# Variants of a minibinder against DsrE

The target was the bacterial sulfur reduction protein DsrE.

Target sequence: MRVLFVVSSNPFSKDYTTIFNLVKELVKRGEVIIFFTGNGAYYTIRPETEELNKLGARLLYCAHSAHQRGIKETLPFFESSSTYNLSRIMLECQKVLSFN

Starting binder sequence: GSRQRVTFIPLPSGELSPSEVPSLSIDELREAISSDDPEKIAREIIRRIDRFDAEGLNFVIRIEPED

Computed backbone of the complex, before any changes:
Amino acid sequence: MRVLFVVSSNPFSKDYTTIFNLVKELVKRGEVIIFFTGNGAYYTIRPETEELNKLGARLLYCAHSAHQRGIKETLPFFESSSTYNLSRIMLECQKVLSFN
Amino acid sequence: GSRQRVTFIPLPSGELSPSEVPSLSIDELREAISSDDPEKIAREIIRRIDRFDAEGLNFVIRIEPED
């Protein structure tokens, strides 16, 4: 099972606790990919998100969204990506969770 | 409000297509819960994922603030 999270909500919402608890369980069932876009790009500079990487999730972000928000350098466990890649990843996933 | 609304959109089995991108609204298959406890929300989402996976359904789950 391959699960995609699309996260556009900002880091100060209640979503992080939900995301963390979901990732903790879903990595046992297969591959977990998290795509941070929009205001979700602010996750890329929060050290707390290393917890998701340590759980085994692959952390991607929209480079354009980060640039628009003045983010010059992300934490090292984030992979730079694009909305084009998001479309391709969605074609390969069986479950998609959208956090707005 | 600080409540979160979770909407479940089960789809026919198989891989998602571009026309099934999460931004699509498919109301006839929607199921919904709402809560202000993120841990309870996470537990219910896992329960639904396990049910849908056992039924061979793909799905979209949308989590958003309830206003």
């Amino acid at each position: 099972m391959r699960v995609l999270f699309v996260v556009s909500s900002n880091p100060f919402s209640k979503d992080y606790t939900t995301i963390f608890n979901l990732v903790k369980e879903l990595v046992k069932r297969g591959e977990v990919i998290i795509f941070f876009t929009g205001n979700g790009a602010y996750y890329t500079i929060r050290p707390e998100t290393e917890e998701l990487n340590k759980l085994g999730a692959r952390l991607l972000y929209c480079a354009h969204s980060a640039h628009q928000r003045g983010i010059k350098e992300t934490l090292p466990f984030f992979e730079s990506s694009s909305t084009y890649n998001l479309s391709r990843i969605m074609l390969e996933c069986q479950k998609v969770l959208s956090f707005n | 409000g600080s409540r979160q609304r979770v909407t479940f959109i089960p789809l026919p089995s198989g891989e998602l297509s571009p026309s099934e991108v999460p931004s699509l609204s498919i109301d006839e298959l929607r199921e919904a819960i709402s809560s202000d406890d993120p841990e309870k929300i996470a537990r219910e989402i896992i329960r639904r994922i396990d049910r849908f996976d056992a039924e061979g359904l793909n799905f979209v789950i949308r989590i958003e603030p309830e206003d």

All structures and binding outcomes here were computed, and none was measured at the bench.

## 1. Asp50→Tyr, Leu57→Trp and Val60→Ile

In the starting binder, helix residue Asp50 formed a salt bridge with target Arg29, while loop residue Leu57 and strand residue Val60 only grazed target Lys95 and Val96, respectively. With all three changed, predicted affinity increased greatly, and the variant became the incumbent.

Tyr50 lay against target Met1, Leu26 and Arg29 and hydrogen-bonded to the Glu25 backbone. Trp57 made a backbone hydrogen bond with target Lys95, and Ile60 stayed marginal. An aromatic ring covering nonpolar surface plausibly helped, though this variant alone could not apportion the credit.

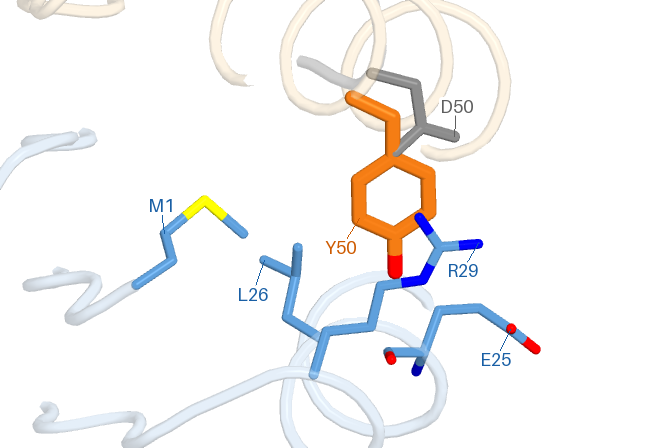
Asp50→Tyr, with the old side chain in gray, the new one in orange, and target Met1, Glu25, Leu26 and Arg29 in blue. Dashes in these pictures mark polar contacts in a single prediction; only those that persist from model to model count as bonds in the text.

## 2. Asp53→Ala

Asp53, on the binder's helix, touched target Met1 and formed a salt bridge with Lys95. Trimming it to alanine left predicted affinity about level, and the incumbent stayed. Ala53 merely brushed Met1, so the salt bridge appeared dispensable.

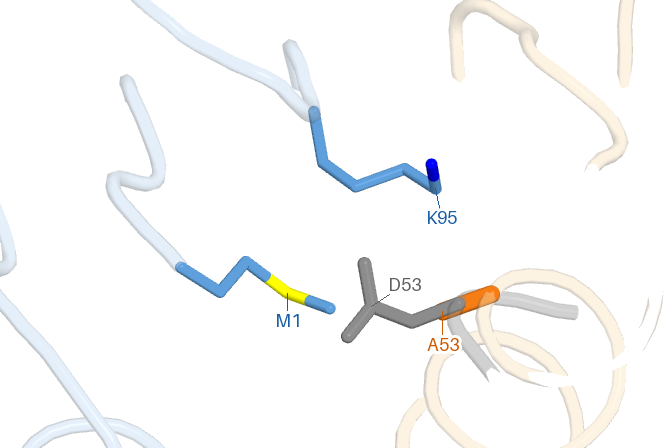
Asp53→Ala beside target Met1 and Lys95.

## 3. Glu64→Thr

Glu64, on the binder's third strand, scarcely reached target Asn100. The calculation was indifferent to threonine, which was not kept. Thr64 was just as peripheral, probably explaining why losing the charge mattered so little.

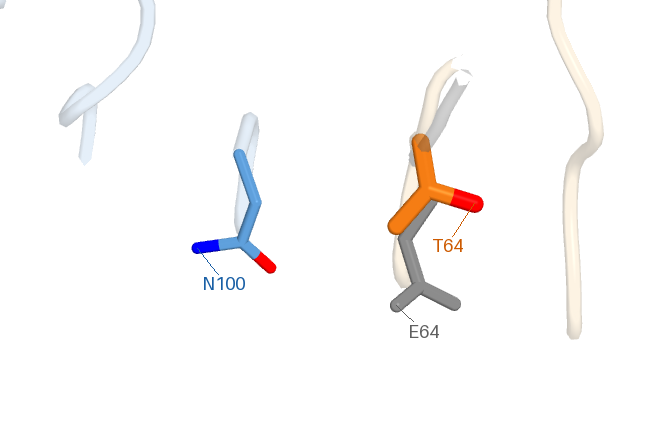
Glu64→Thr near target Asn100.

## 4. Asp36→Ser

The binder's loop residue Asp36 made a backbone hydrogen bond to target Lys14. With serine, the modelled interaction was about as strong, and the incumbent stood. The bond persisted, as expected of a contact made through the main chain.

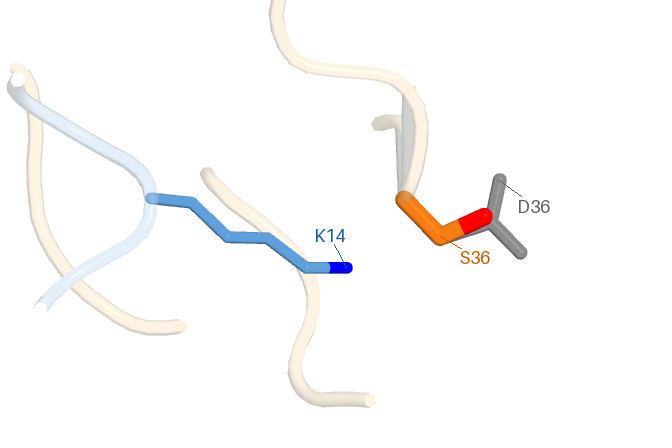
Asp36→Ser with target Lys14.

## 5. Ile45→Val

Ile45, on the binder's helix, rested against target Leu22. Shortening it to valine made no appreciable difference to predicted affinity, so isoleucine remained. Val45 still reached Leu22, suggesting that a smaller branched hydrophobe sufficed.

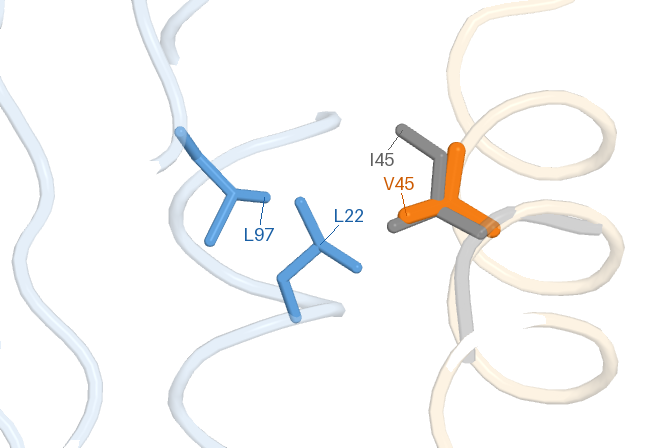
Ile45→Val with target Leu22 and Leu97.

## 6. Asp36→Leu, Asn58→Val and Ile63→Tyr

In the incumbent, Asp36 bonded to target Lys14 and Asn58 leaned on target Gln94. Ile63 sat against target Leu97 and Phe99 while pairing its backbone with Ser98 and Asn100. The calculation strongly disfavored the variant, and it was dropped.

No reliable binding arrangement emerged. Tyrosine may have been too bulky for the strand pairing, but its effect could not be separated from the other changes.

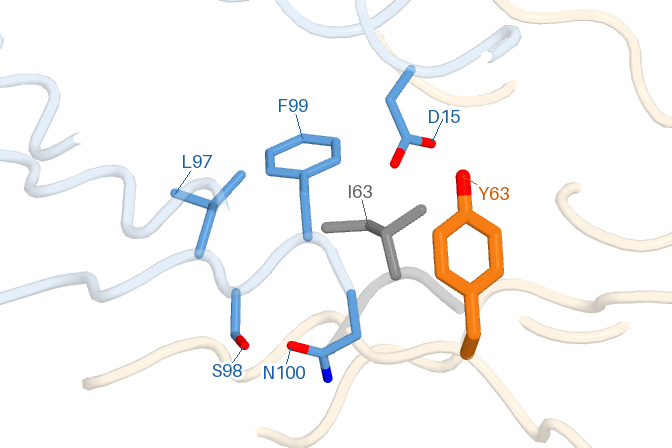
Ile63→Tyr laid onto the incumbent's pose, with target Asp15 and Leu97 through Asn100.

## 7. Ile49→Val, Asp53→Gln and Phe59→Gln

All three original residues touched target Lys95. Ile49 also reached target Met1 and Leu26, Asp53 reached Met1, and Phe59 paired with the backbone of target Gln94 and Val96. The modelled interaction got much weaker, leaving the incumbent in place.

The binder shifted: Val49 met target Lys95 and Leu97, Gln53 had no lasting partner, and Gln59 kept only the pairing with Val96. Binder Ser2 and Gln4 also lost their hydrogen bonds to the target. Reduced hydrophobic bulk at positions 49 and 59 may have let it slip.

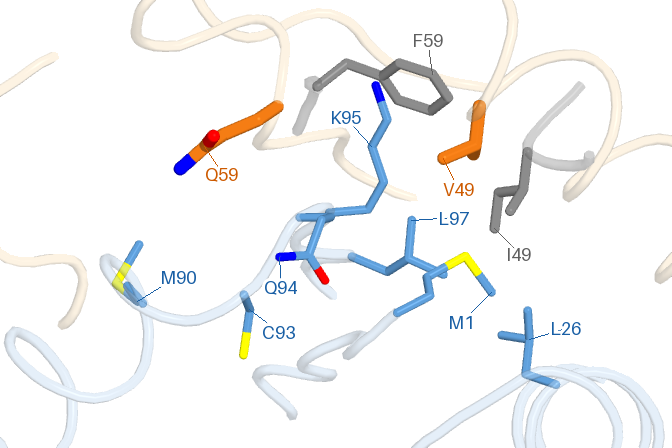
Phe59→Gln and Ile49→Val among target residues including Met1, Leu26, Lys95 and Leu97.

## 8. Trp57→Gln, Ile61→Val and Ile63→Gln

Binder Trp57 made a backbone hydrogen bond to target Lys95. Ile61 and Ile63 paired with the target's last strand and covered its Leu97, with Ile63 also reaching Phe99. Predicted affinity decreased sharply, and none of the changes was kept.

The binder could not be placed with confidence. Thinning the nonpolar face of its pairing strand was a likely cause, although no change was isolated.

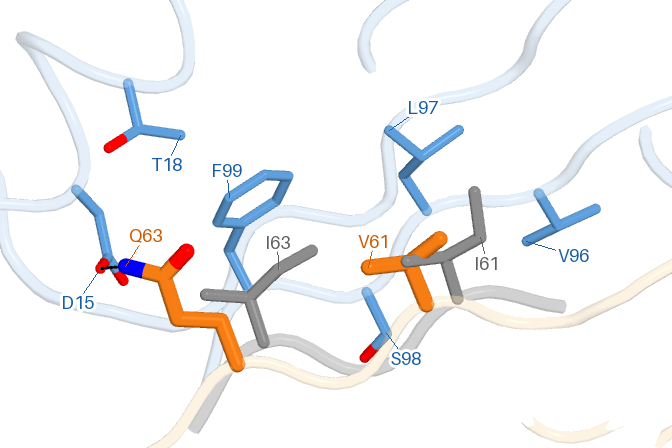
Ile63→Gln and Ile61→Val with target Asp15, Thr18 and Val96 through Phe99.

## 9. Asp53→Leu

Leucine replaced the binder aspartate that touched target Met1 and paired with the charge of Lys95. This was heavily disfavored by the calculation, and Asp53 stayed. There was no dependable pose to inspect. Since alanine had been tolerated, the lost salt bridge was an insufficient explanation; leucine's greater nonpolar bulk may have fitted poorly.

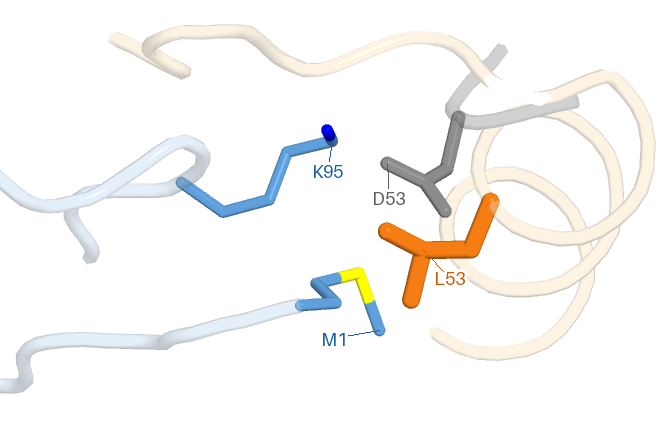
Asp53→Leu superimposed on the incumbent's pose, beside target Met1 and Lys95.

## 10. Ile49→Glu

Binder Ile49 nestled among target Met1, Leu26 and Lys95. Glutamate made the modelled interaction far weaker and was rejected. The resulting placement was uncertain, but burying a carboxylate against methionine and leucine would probably cost more than the nearby lysine could repay.

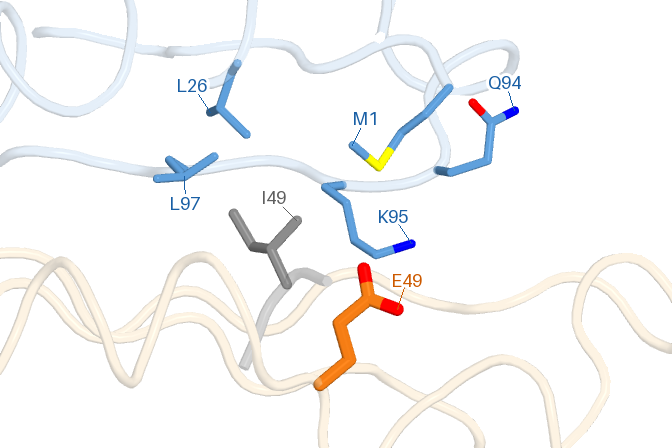
Ile49→Glu laid onto the incumbent's pose, with target Met1, Leu26, Gln94, Lys95 and Leu97.

## 11. Tyr50→Glu

The incumbent's Tyr50 covered target Met1, Leu26 and Arg29 and bonded to the Glu25 backbone. A large decrease in predicted affinity followed the change, so tyrosine was retained.

Glu50 made only a salt bridge with Arg29, as the starting aspartate had, and binder Ser2, Asp36 and Pro38 lost contacts with target Lys14. This patch seemed to reward broad packing over charge pairing, supporting a role for Tyr50 in the first variant.

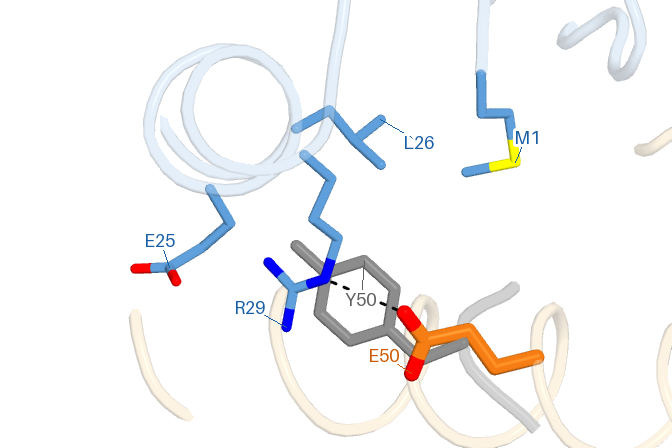
Tyr50→Glu with target Met1, Glu25, Leu26 and Arg29.

## 12. Ile41→Leu, Ile45→Leu and Asp53→Gln

Along the binder's helix, Ile41 skimmed target Thr18, Ile45 touched Leu22, and Asp53 met Met1 and Lys95. The calculation disfavored the combination by a wide margin, and the incumbent held.

Without a trustworthy pose, contacts could not explain the loss. Gln53 fitted the suspicion that larger residues suited that position poorly, but either leucine might have disturbed helix packing.

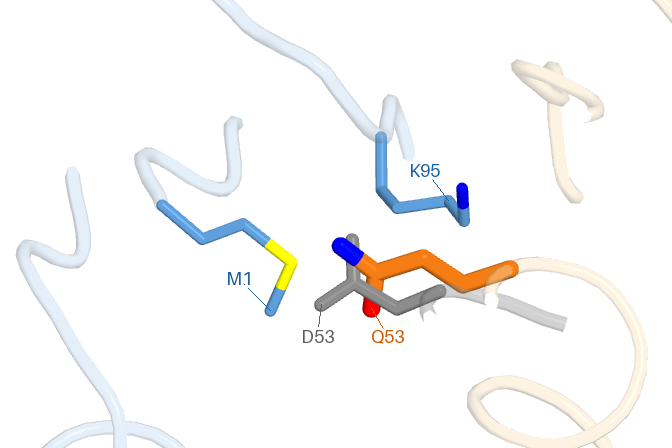
Asp53→Gln next to target Met1 and Lys95.

## 13. Gln4→Gly

From the binder's first strand, Gln4 hydrogen-bonded to target Asp15 and Thr18. Predicted affinity decreased steeply with glycine, which was discarded. The complex was no longer well defined. Glycine removed the polar side chain and may also have loosened the strand, and either effect could have been responsible.

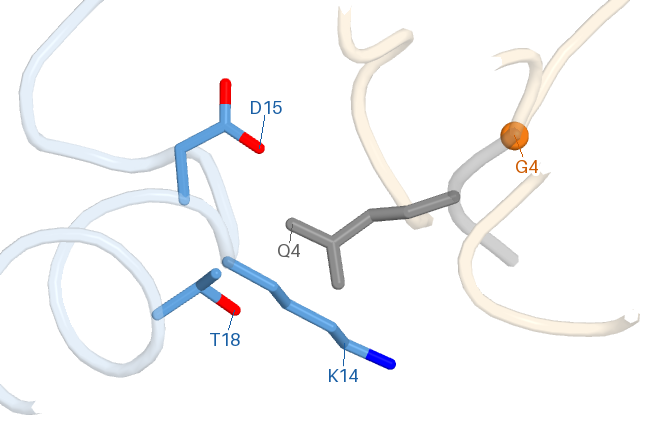
Gln4→Gly with target Lys14, Asp15 and Thr18.

## 14. Ile46→Met, Asp53→Gln and Ile61→Glu

Binder Ile46 lay against target Leu22 and Glu25, and Asp53 against Met1 and Lys95. Ile61 covered target Leu97 while pairing with Val96 and Ser98. The modelled interaction became much weaker, and the variant was set aside.

No convincing docked arrangement was found. A charge facing Leu97 was a reasonable suspect, though Met46 and Gln53 could not be cleared.

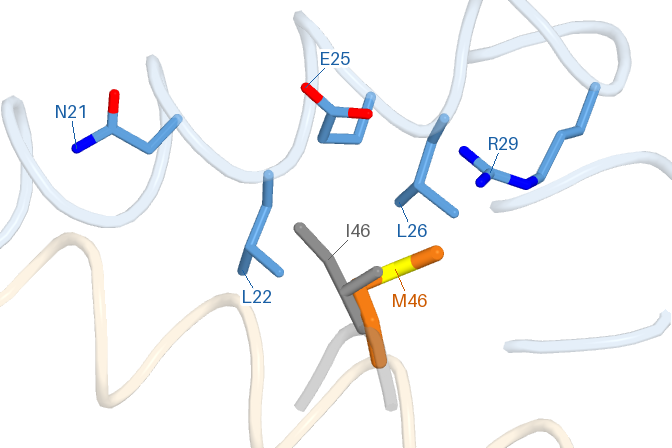
Ile46→Met with target Asn21, Leu22, Glu25, Leu26 and Arg29.

## 15. Phe59→Leu

On the binder's third strand, Phe59 leaned on target Lys95 and shared backbone hydrogen bonds with Gln94 and Val96. Leucine was favored by the calculation, and this variant became the incumbent.

Leu59 kept the same contacts, while binder Tyr50 lost its hydrogen bond to target Glu25, so the contacts did not explain the gain. Perhaps the smaller hydrophobe settled more easily beside Lys95.

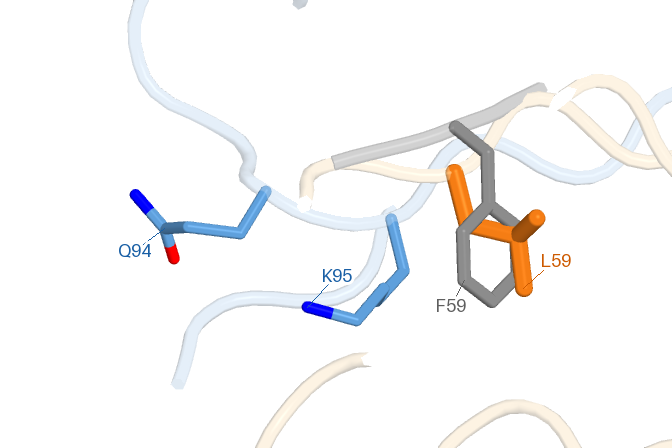
Phe59→Leu beside target Gln94 and Lys95.

## 16. Ser2→Leu, Glu39→Asp and Leu59→Val

Binder Ser2, in a loop, made a backbone hydrogen bond to target Lys14, and helix residue Glu39 grazed target Thr17 and Asn21. Leu59 lay along target Gln94, Lys95 and Val96. Predicted affinity hardly moved, and the incumbent remained.

Leu2 and Val59 preserved their predecessors' contacts. Asp39 gained a hydrogen bond to Asn21, while binder Ala42 lost its contact there. The changes may have been individually neutral or may have offset one another.

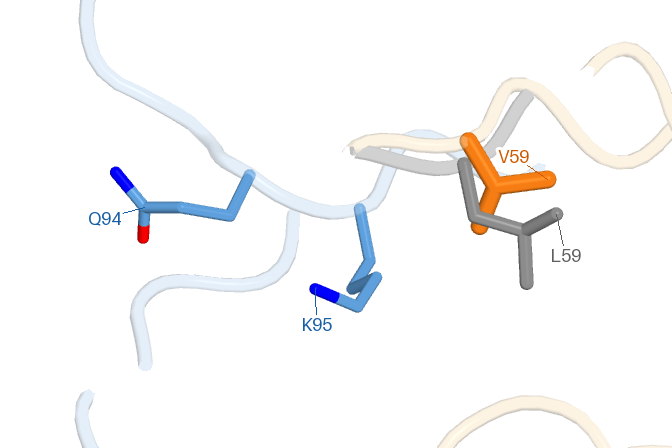
Leu59→Val with target Gln94 and Lys95.

## 17. Asn58→Asp

Asn58, on the binder's pairing strand, rested on target Gln94. The modelled interaction was essentially unchanged with aspartate, which was not adopted. Asp58 kept that contact, suggesting that a similar shape sufficed and the charge added little.

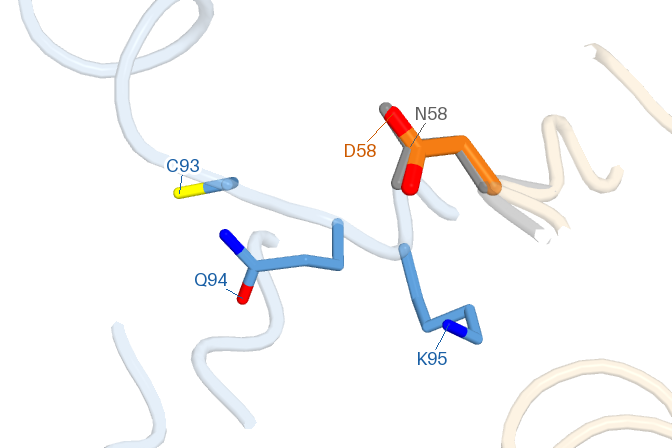
Asn58→Asp with target Cys93, Gln94 and Lys95.

## What DsrE wants from a binder

The best design was variant 15, which carried Asp50→Tyr, Leu57→Trp, Phe59→Leu and Val60→Ile and had far higher predicted affinity than the start.

Final binder sequence: GSRQRVTFIPLPSGELSPSEVPSLSIDELREAISSDDPEKIAREIIRRIYRFDAEGWNLIIRIEPED

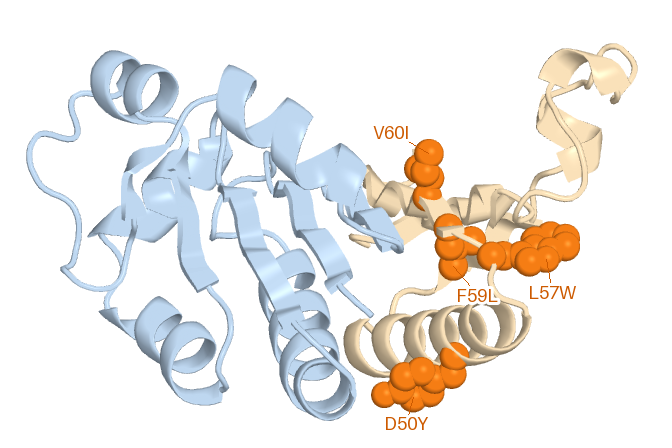
The final complex, with the target in pale blue, the binder in pale orange and side chains that differ from the start as orange spheres.

The predictions favored a binder strand paired with the target backbone between Gln94 and Asn100, with aliphatic side chains at binder positions 59, 61 and 63 against target Lys95, Leu97 and Phe99. Leucine was preferred to phenylalanine at 59. Variants with polar or charged residues at these positions fared badly, though always alongside other changes.

On the binder's helix, they favored a nonpolar face of Ala42, Ile45, Ile46 and Ile49 over target Leu22 and Leu26, with Tyr50 extending to target Arg29. Valine also served at binder position 45, and position 53 accepted aspartate or alanine. Elsewhere, binder Gln4 supplied hydrogen bonds to target Asp15 and Thr18, while binder positions 36, 58 and 64 tolerated the small polar replacements tried.

The calculations argued against acidic residues at binder positions 49 and 50, glycine at 4, and leucine, or possibly any similarly large side chain, at 53.